# Substitutions in a minibinder against a Burkholderia phospholipase D-like protein

The target was a phospholipase D-like domain-containing protein from Burkholderia.

Target sequence: MLHEFDRAQHDILVINPYLILVPALREVLERKQREGVRVSLVSASLASTAQEFPAVGRAYADQLPGLVNAGIEVREYHDRENRMMHAKLVRIDGHRYYLGSYNFDPLSAHANTENGLWMDIPEDGADPLRDSVAFYLSHSSPVAGADGRLLEDPDARCRAAGCGGAWGWVTGLIWGYL

Starting binder sequence: SIEEILKKFFKLFPKAVEIARSSDAENSILIRALFILDIVEGGNLNNPKVMKILYKQVDKLEKQIEEYKKER

Every structure and outcome here was a computational prediction, and none was measured in a laboratory.

## 1. Leu37Asp

Leu37, on the binder's second helix, rested against the target's Trp167. With Leu37Asp, the binder was predicted to hold the target more loosely. No reliable complex emerged, but a short, charged carboxylate was probably a poor partner for an indole ring. The starting design remained the parent, the basis for further substitutions.

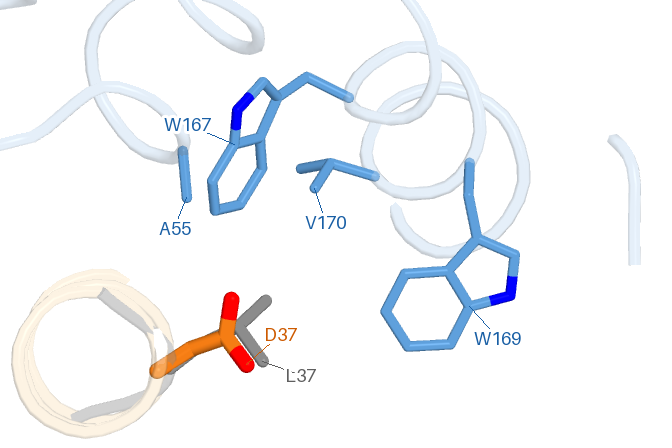
Leu37Asp overlaid on the parent's pose near target Trp167 and Val170, with the old side chain gray, the new one orange and target residues blue. Only one of the repeated predictions is pictured each time, with dashes for its possible hydrogen bonds; the text follows the consensus of the predictions, so the two can differ.

## 2. Arg32Phe/Leu34Trp

On helix 2, Arg32 grazed target Phe104, Ala111 and Asn112, while Leu34 lay against target Val56 and Ile174. In this variant, predicted recognition of the target was poorer. The binder could not be placed with confidence. Tryptophan may have overfilled the leucine's space, though neither substitution was tested alone.

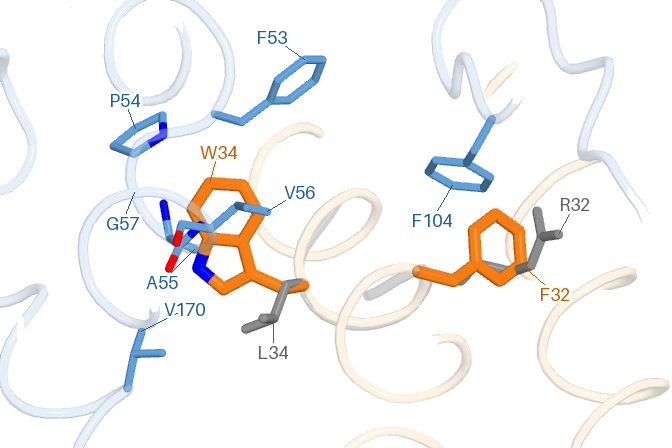
Arg32Phe/Leu34Trp overlaid on the parent's pose near target Phe53, Val56 and Phe104.

## 3. Ile31Lys/Glu41Asp/Gln57Gly

Ile31 on helix 2 brushed target Tyr18, Ile20, Tyr102 and Phe104. Further along, Glu41 met target Trp167, and Gln57 on helix 3 met target Pro106. Together, the substitutions impaired modelled binding. The pose was uncertain, but a lysine charge facing aromatic and aliphatic groups was one plausible cost.

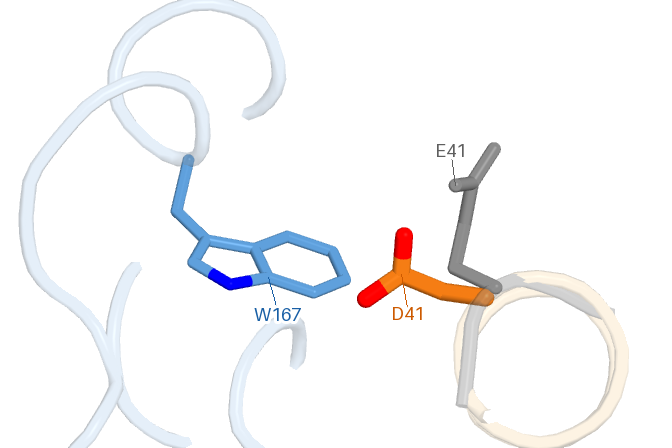
Glu41Asp overlaid on the parent's pose beside target Trp167.

## 4. Val17Phe/Ile53Met

Val17 on helix 1 skimmed target Leu173 and Ile174, and Ile53 on helix 3 leaned on target Leu107. Computed binding after these substitutions was weaker. Both positions stayed hydrophobic, and there was no dependable structure to explain the loss.

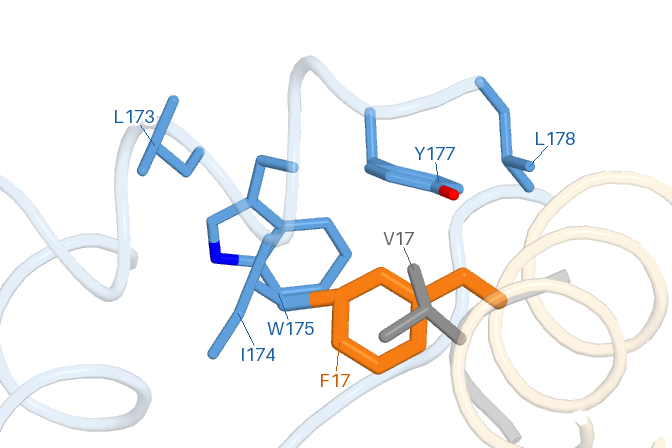
Val17Phe near target Leu173, Ile174 and Tyr177.

## 5. Phe13Tyr/Arg21Thr/Phe35Tyr

On helix 1, Phe13 lightly touched target Leu173, and Arg21 just reached target Pro23, Ile174 and Gly176. Phe35 on helix 2 nestled among target Tyr18, Phe53, Val56, Phe104 and Pro106. Under these substitutions, predicted affinity moved downward. No clear pose resulted; burying a hydroxyl at position 35 was one possible penalty.

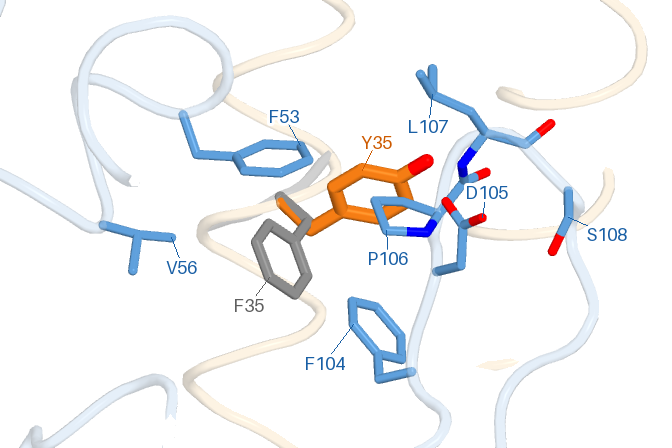
Phe35Tyr overlaid on the parent's pose among target Phe53, Val56, Phe104 and Pro106.

## 6. Lys56Glu

Lys56 on helix 3 contacted target Ala109. With glutamate there, the binder was predicted to bind about as before, and the parent was kept. Glu56 made no lasting target contact, suggesting that neither the lysine's packing nor its charge mattered much.

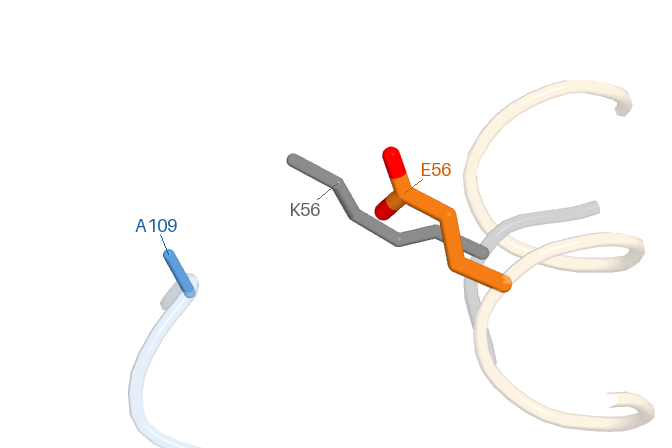
Lys56Glu beside target Ala109.

## 7. Phe35Leu/Leu37Asn/Lys60Ile

Binder Phe35 occupied the hydrophobic patch around target Phe53, Leu37 covered target Trp167, and Lys60 on helix 3 touched target Ala111. In this variant, modelled recognition was poorer. The binder's placement was unresolved, but as in design 1, a polar residue at position 37 may have suited the tryptophan badly.

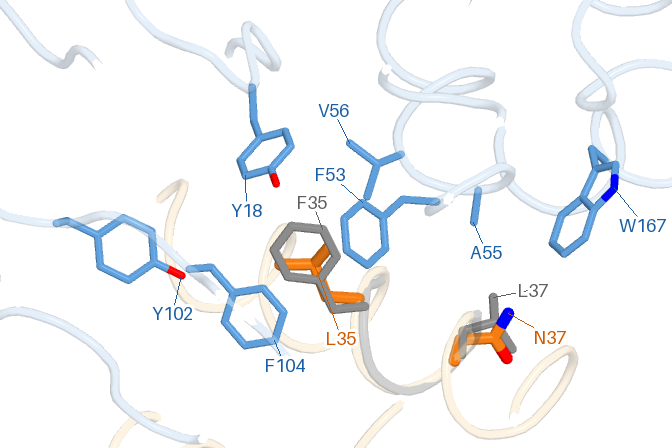
Phe35Leu/Leu37Asn near target Tyr18, Phe53 and Trp167.

## 8. Phe35Leu/Ile53Ala

Phe35Leu returned, now paired with a shortening of binder Ile53, the partner of target Leu107. The pair had little effect on predicted binding, so the parent stayed. Leu35 retained only target Phe53 and Val56, Ala53 lost touch with the target, and binder Leu30 picked up target Trp175. Position 35 apparently did not need a ring, which pointed to the other substitutions as the trouble in design 7.

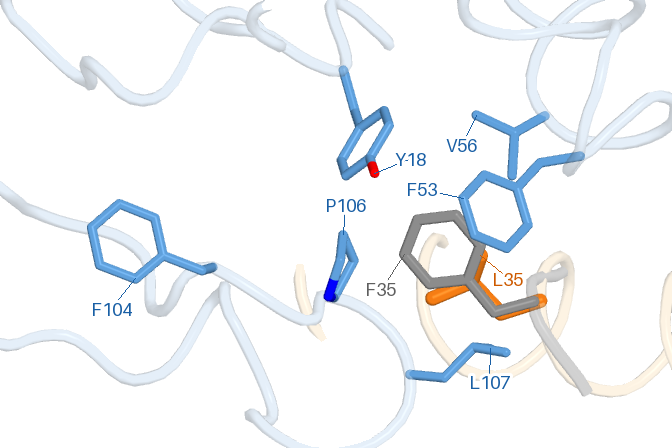
Phe35Leu among target Tyr18, Phe53, Val56 and Phe104.

## 9. Ile31Met/Gln57Glu

Binder Ile31 sat loosely by target Tyr18 and Ile20, and Gln57 lay on target Pro106. Binding after this pair was predicted to be weaker. Without a trustworthy pose, the cause stayed open: perhaps methionine's flexibility, perhaps a new charge beside a nonpolar surface.

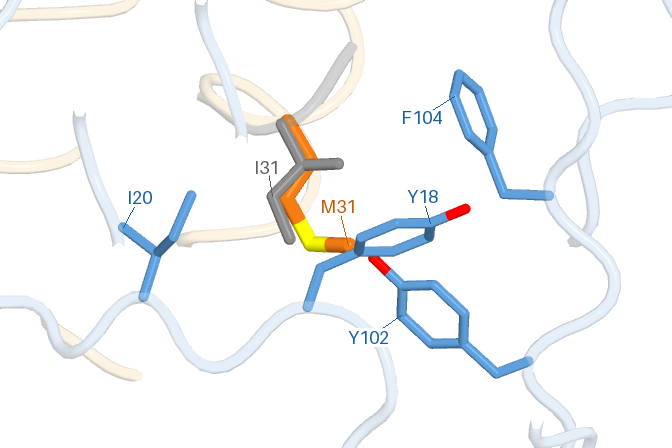
Ile31Met overlaid on the parent's pose near target Tyr18, Ile20, Tyr102 and Phe104.

## 10. Phe35Met/Asp38Ser/Gly42Glu

All three sites lay on helix 2. Phe35 filled the target's aromatic patch, and Gly42 had no stable partner. Asp38 pressed against target Phe53, Pro54 and Ala55, hydrogen bonding to the Ala55 backbone. Under these substitutions, computed affinity moved upward, and this design became the parent.

Met35 packed against target Tyr18, Phe53 and Phe104. Ser38 kept the Phe53 contact and the hydrogen bond, while Glu42 stayed unengaged. Serine plausibly supplied that bond without the cost of stripping water from a carboxylate, although this design could not assign the credit.

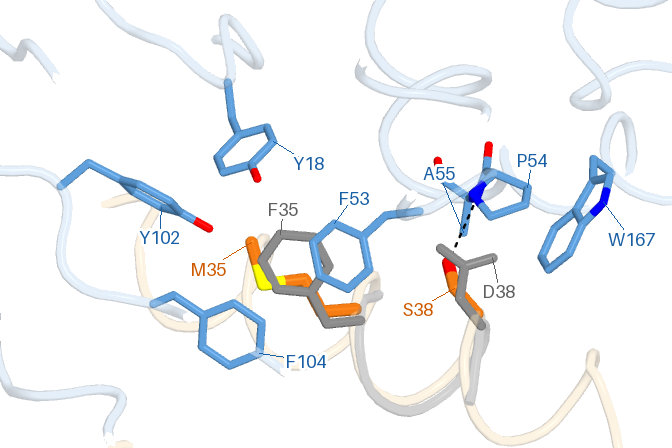
Phe35Met/Asp38Ser near target Tyr18, Phe53, Pro54 and Ala55.

## 11. Gln57Trp

In the new parent, Gln57 on helix 3 rested on target Phe104. With tryptophan there, the binder was predicted to bind far more tightly, and the substitution was carried forward.

Trp57 lay against target Phe53 and Leu107. Binder Ala20 and Leu30 gained target Trp175, and binder Glu26 hydrogen bonded to target Thr113. Meanwhile, binder Ile53 released target Pro106 and Leu107, and Lys56 lost a hydrogen bond to the backbone of target Ala109. The broad indole probably covered nonpolar surface that glutamine, glycine or glutamate could not.

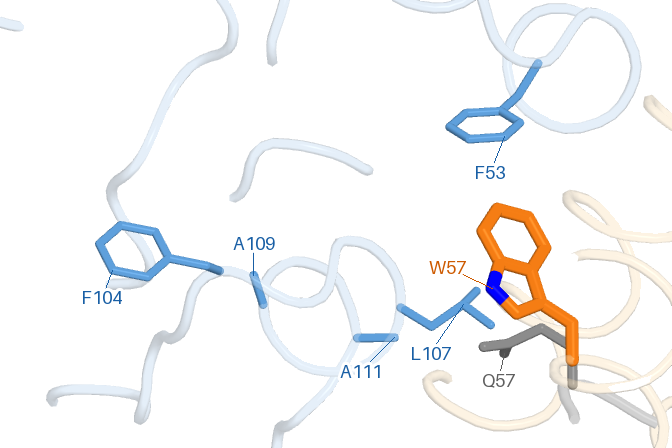
Gln57Trp near target Phe53, Phe104 and Leu107.

## 12. Val17Leu/Glu41Met

Val17 on helix 1 now packed against target Ile174, and Glu41 on helix 2 against target Trp167. In this variant, predicted recognition was better, making it the parent.

The pose shifted, with Leu17 reaching target Tyr177 and Leu178 and Met41 staying on Trp167. Binder Phe13 traded target Leu173 for Ile174, while Ala25 and Asn27 gained target Leu2 and Val22, respectively. Binder Ala20 left target Trp175, and Arg21 lost its hydrogen bond to the backbone of target Ile174. Leucine's longer reach, an uncharged partner for the indole, or both may have helped.

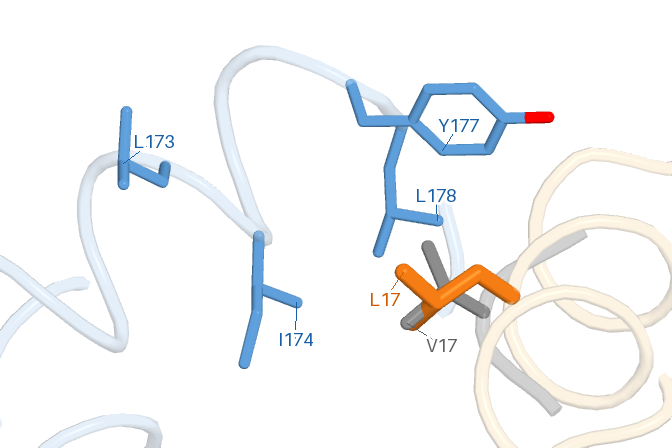
Val17Leu near target Ile174, Tyr177 and Leu178.

## 13. Leu17Met/Glu18Lys/Ala20Glu

On helix 1, Leu17 engaged target Tyr177 and Leu178, Glu18 grazed that tyrosine, and Ala20 skirted target Val22, Pro23 and Leu178. These substitutions severely impaired modelled binding and were dropped.

Met17 contacted target Ile174 and Tyr177, Lys18 had no steady partner, and Glu20 only brushed target Val22. Binder Leu34 gained target Val56, but Arg21, Ala25 and Asn27 lost their packing against target Tyr177, Leu2 and Val22, respectively. A carboxylate in alanine's nonpolar surroundings may have unsettled this end of the interface.

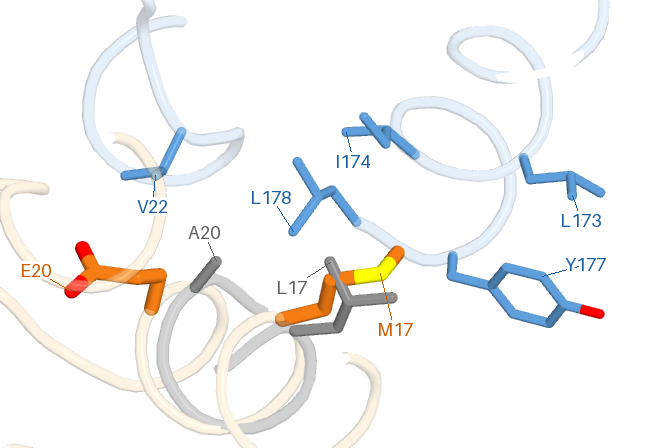
Leu17Met/Ala20Glu near target Val22, Ile174, Tyr177 and Leu178.

## 14. Arg21Tyr/Asn27Ile

Arg21 on helix 1 lay along target Tyr177 and Leu178, hydrogen bonding to the Tyr177 backbone. Asn27 on helix 2 bonded to the backbone of target Ile20 and touched Val22. Predicted binding after these substitutions was much weaker, so the parent stood.

Tyr21 met target Val22, Pro23 and Leu178, and Ile27 kept Val22, but both hydrogen bonds vanished. Binder Leu30 and Ile31 also left target Ile20, and Ala25 left target Leu2, though Leu34 gained target Val56. Nonpolar packing seemingly could not replace the polar anchors.

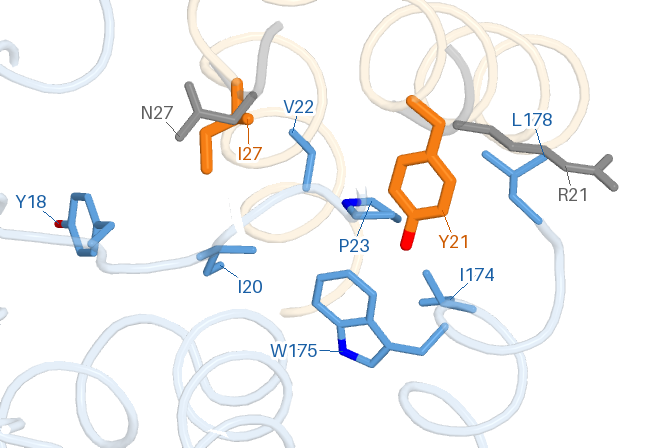
Arg21Tyr/Asn27Ile near target Ile20, Val22, Pro23 and Leu178.

## 15. Glu18Leu/Ser38Asp

Binder Glu18 made only glancing contact with target Tyr177, while Ser38 touched target Phe53 and bonded to the Ala55 backbone. Under this pair, computed affinity moved sharply downward, and the parent was retained.

Leu18 remained marginal. Asp38 kept the hydrogen bond and added packing against target Pro54 and Ala55, while binder Leu34 lost Ala55. The result fitted the suggestion from design 10 that a partly buried charge was costly here, although Glu18Leu could have contributed.

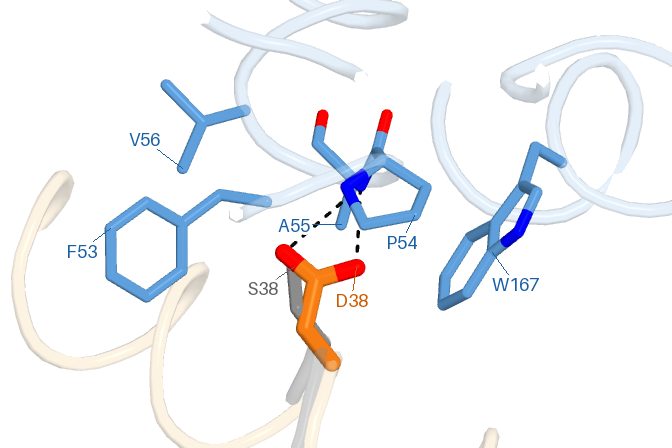
Ser38Asp near target Phe53, Pro54 and Ala55.

## 16. Arg21Ile/Leu30Arg

Arg21 tied helix 1 to the backbone of target Tyr177, and Leu30 on helix 2 sat against target Ile20. With both replaced, the binder was predicted to bind far more loosely, and the parent stayed. No credible pose remained. Isoleucine's side chain could not hydrogen bond, and arginine brought charge to a hydrophobic contact; either might have been responsible.

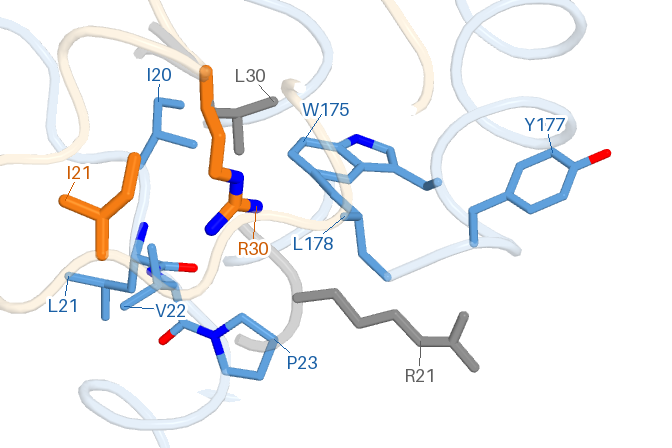
Arg21Ile/Leu30Arg near target Ile20, Tyr177 and Leu178.

## What the target wants from a binder

Design 12 was the best overall. It carried Val17Leu/Phe35Met/Asp38Ser/Glu41Met/Gly42Glu/Gln57Trp and was predicted to bind far better than the start, through a confidently modelled interface.

Final binder sequence: SIEEILKKFFKLFPKALEIARSSDAENSILIRALMILSIVMEGNLNNPKVMKILYKWVDKLEKQIEEYKKER

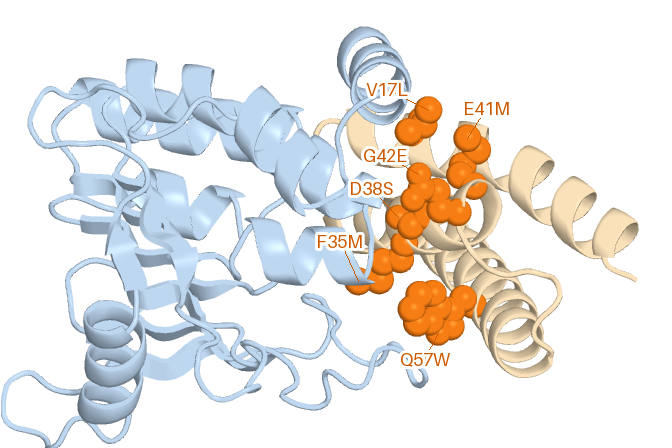
The final complex, with the target pale blue, the binder pale orange and side chains that differ from the start as orange spheres.

The predictions favored a largely hydrophobic face spanning three helices. The clearest single gain was tryptophan at binder position 57, finally lying against target Phe53, Pro106 and Leu107 and hydrogen bonding to the Leu107 backbone. Aliphatic side chains at 30, 31 and 34 and methionine at 35 covered target Tyr18, Ile20, Phe53 and Ala55. Leucine at 17, by target Tyr177, and methionine at 41, on target Trp167, were favored as a pair.

The predictions also favored hydrogen bonds to the target's backbone from arginine at 21, asparagine at 27 and a small, neutral serine at 38. They argued against aspartate at 37 and, less certainly because substitutions came in groups, against charges at 20, 30, 31 and 38, extra bulk at 34, and trading the polar anchors for nonpolar contact.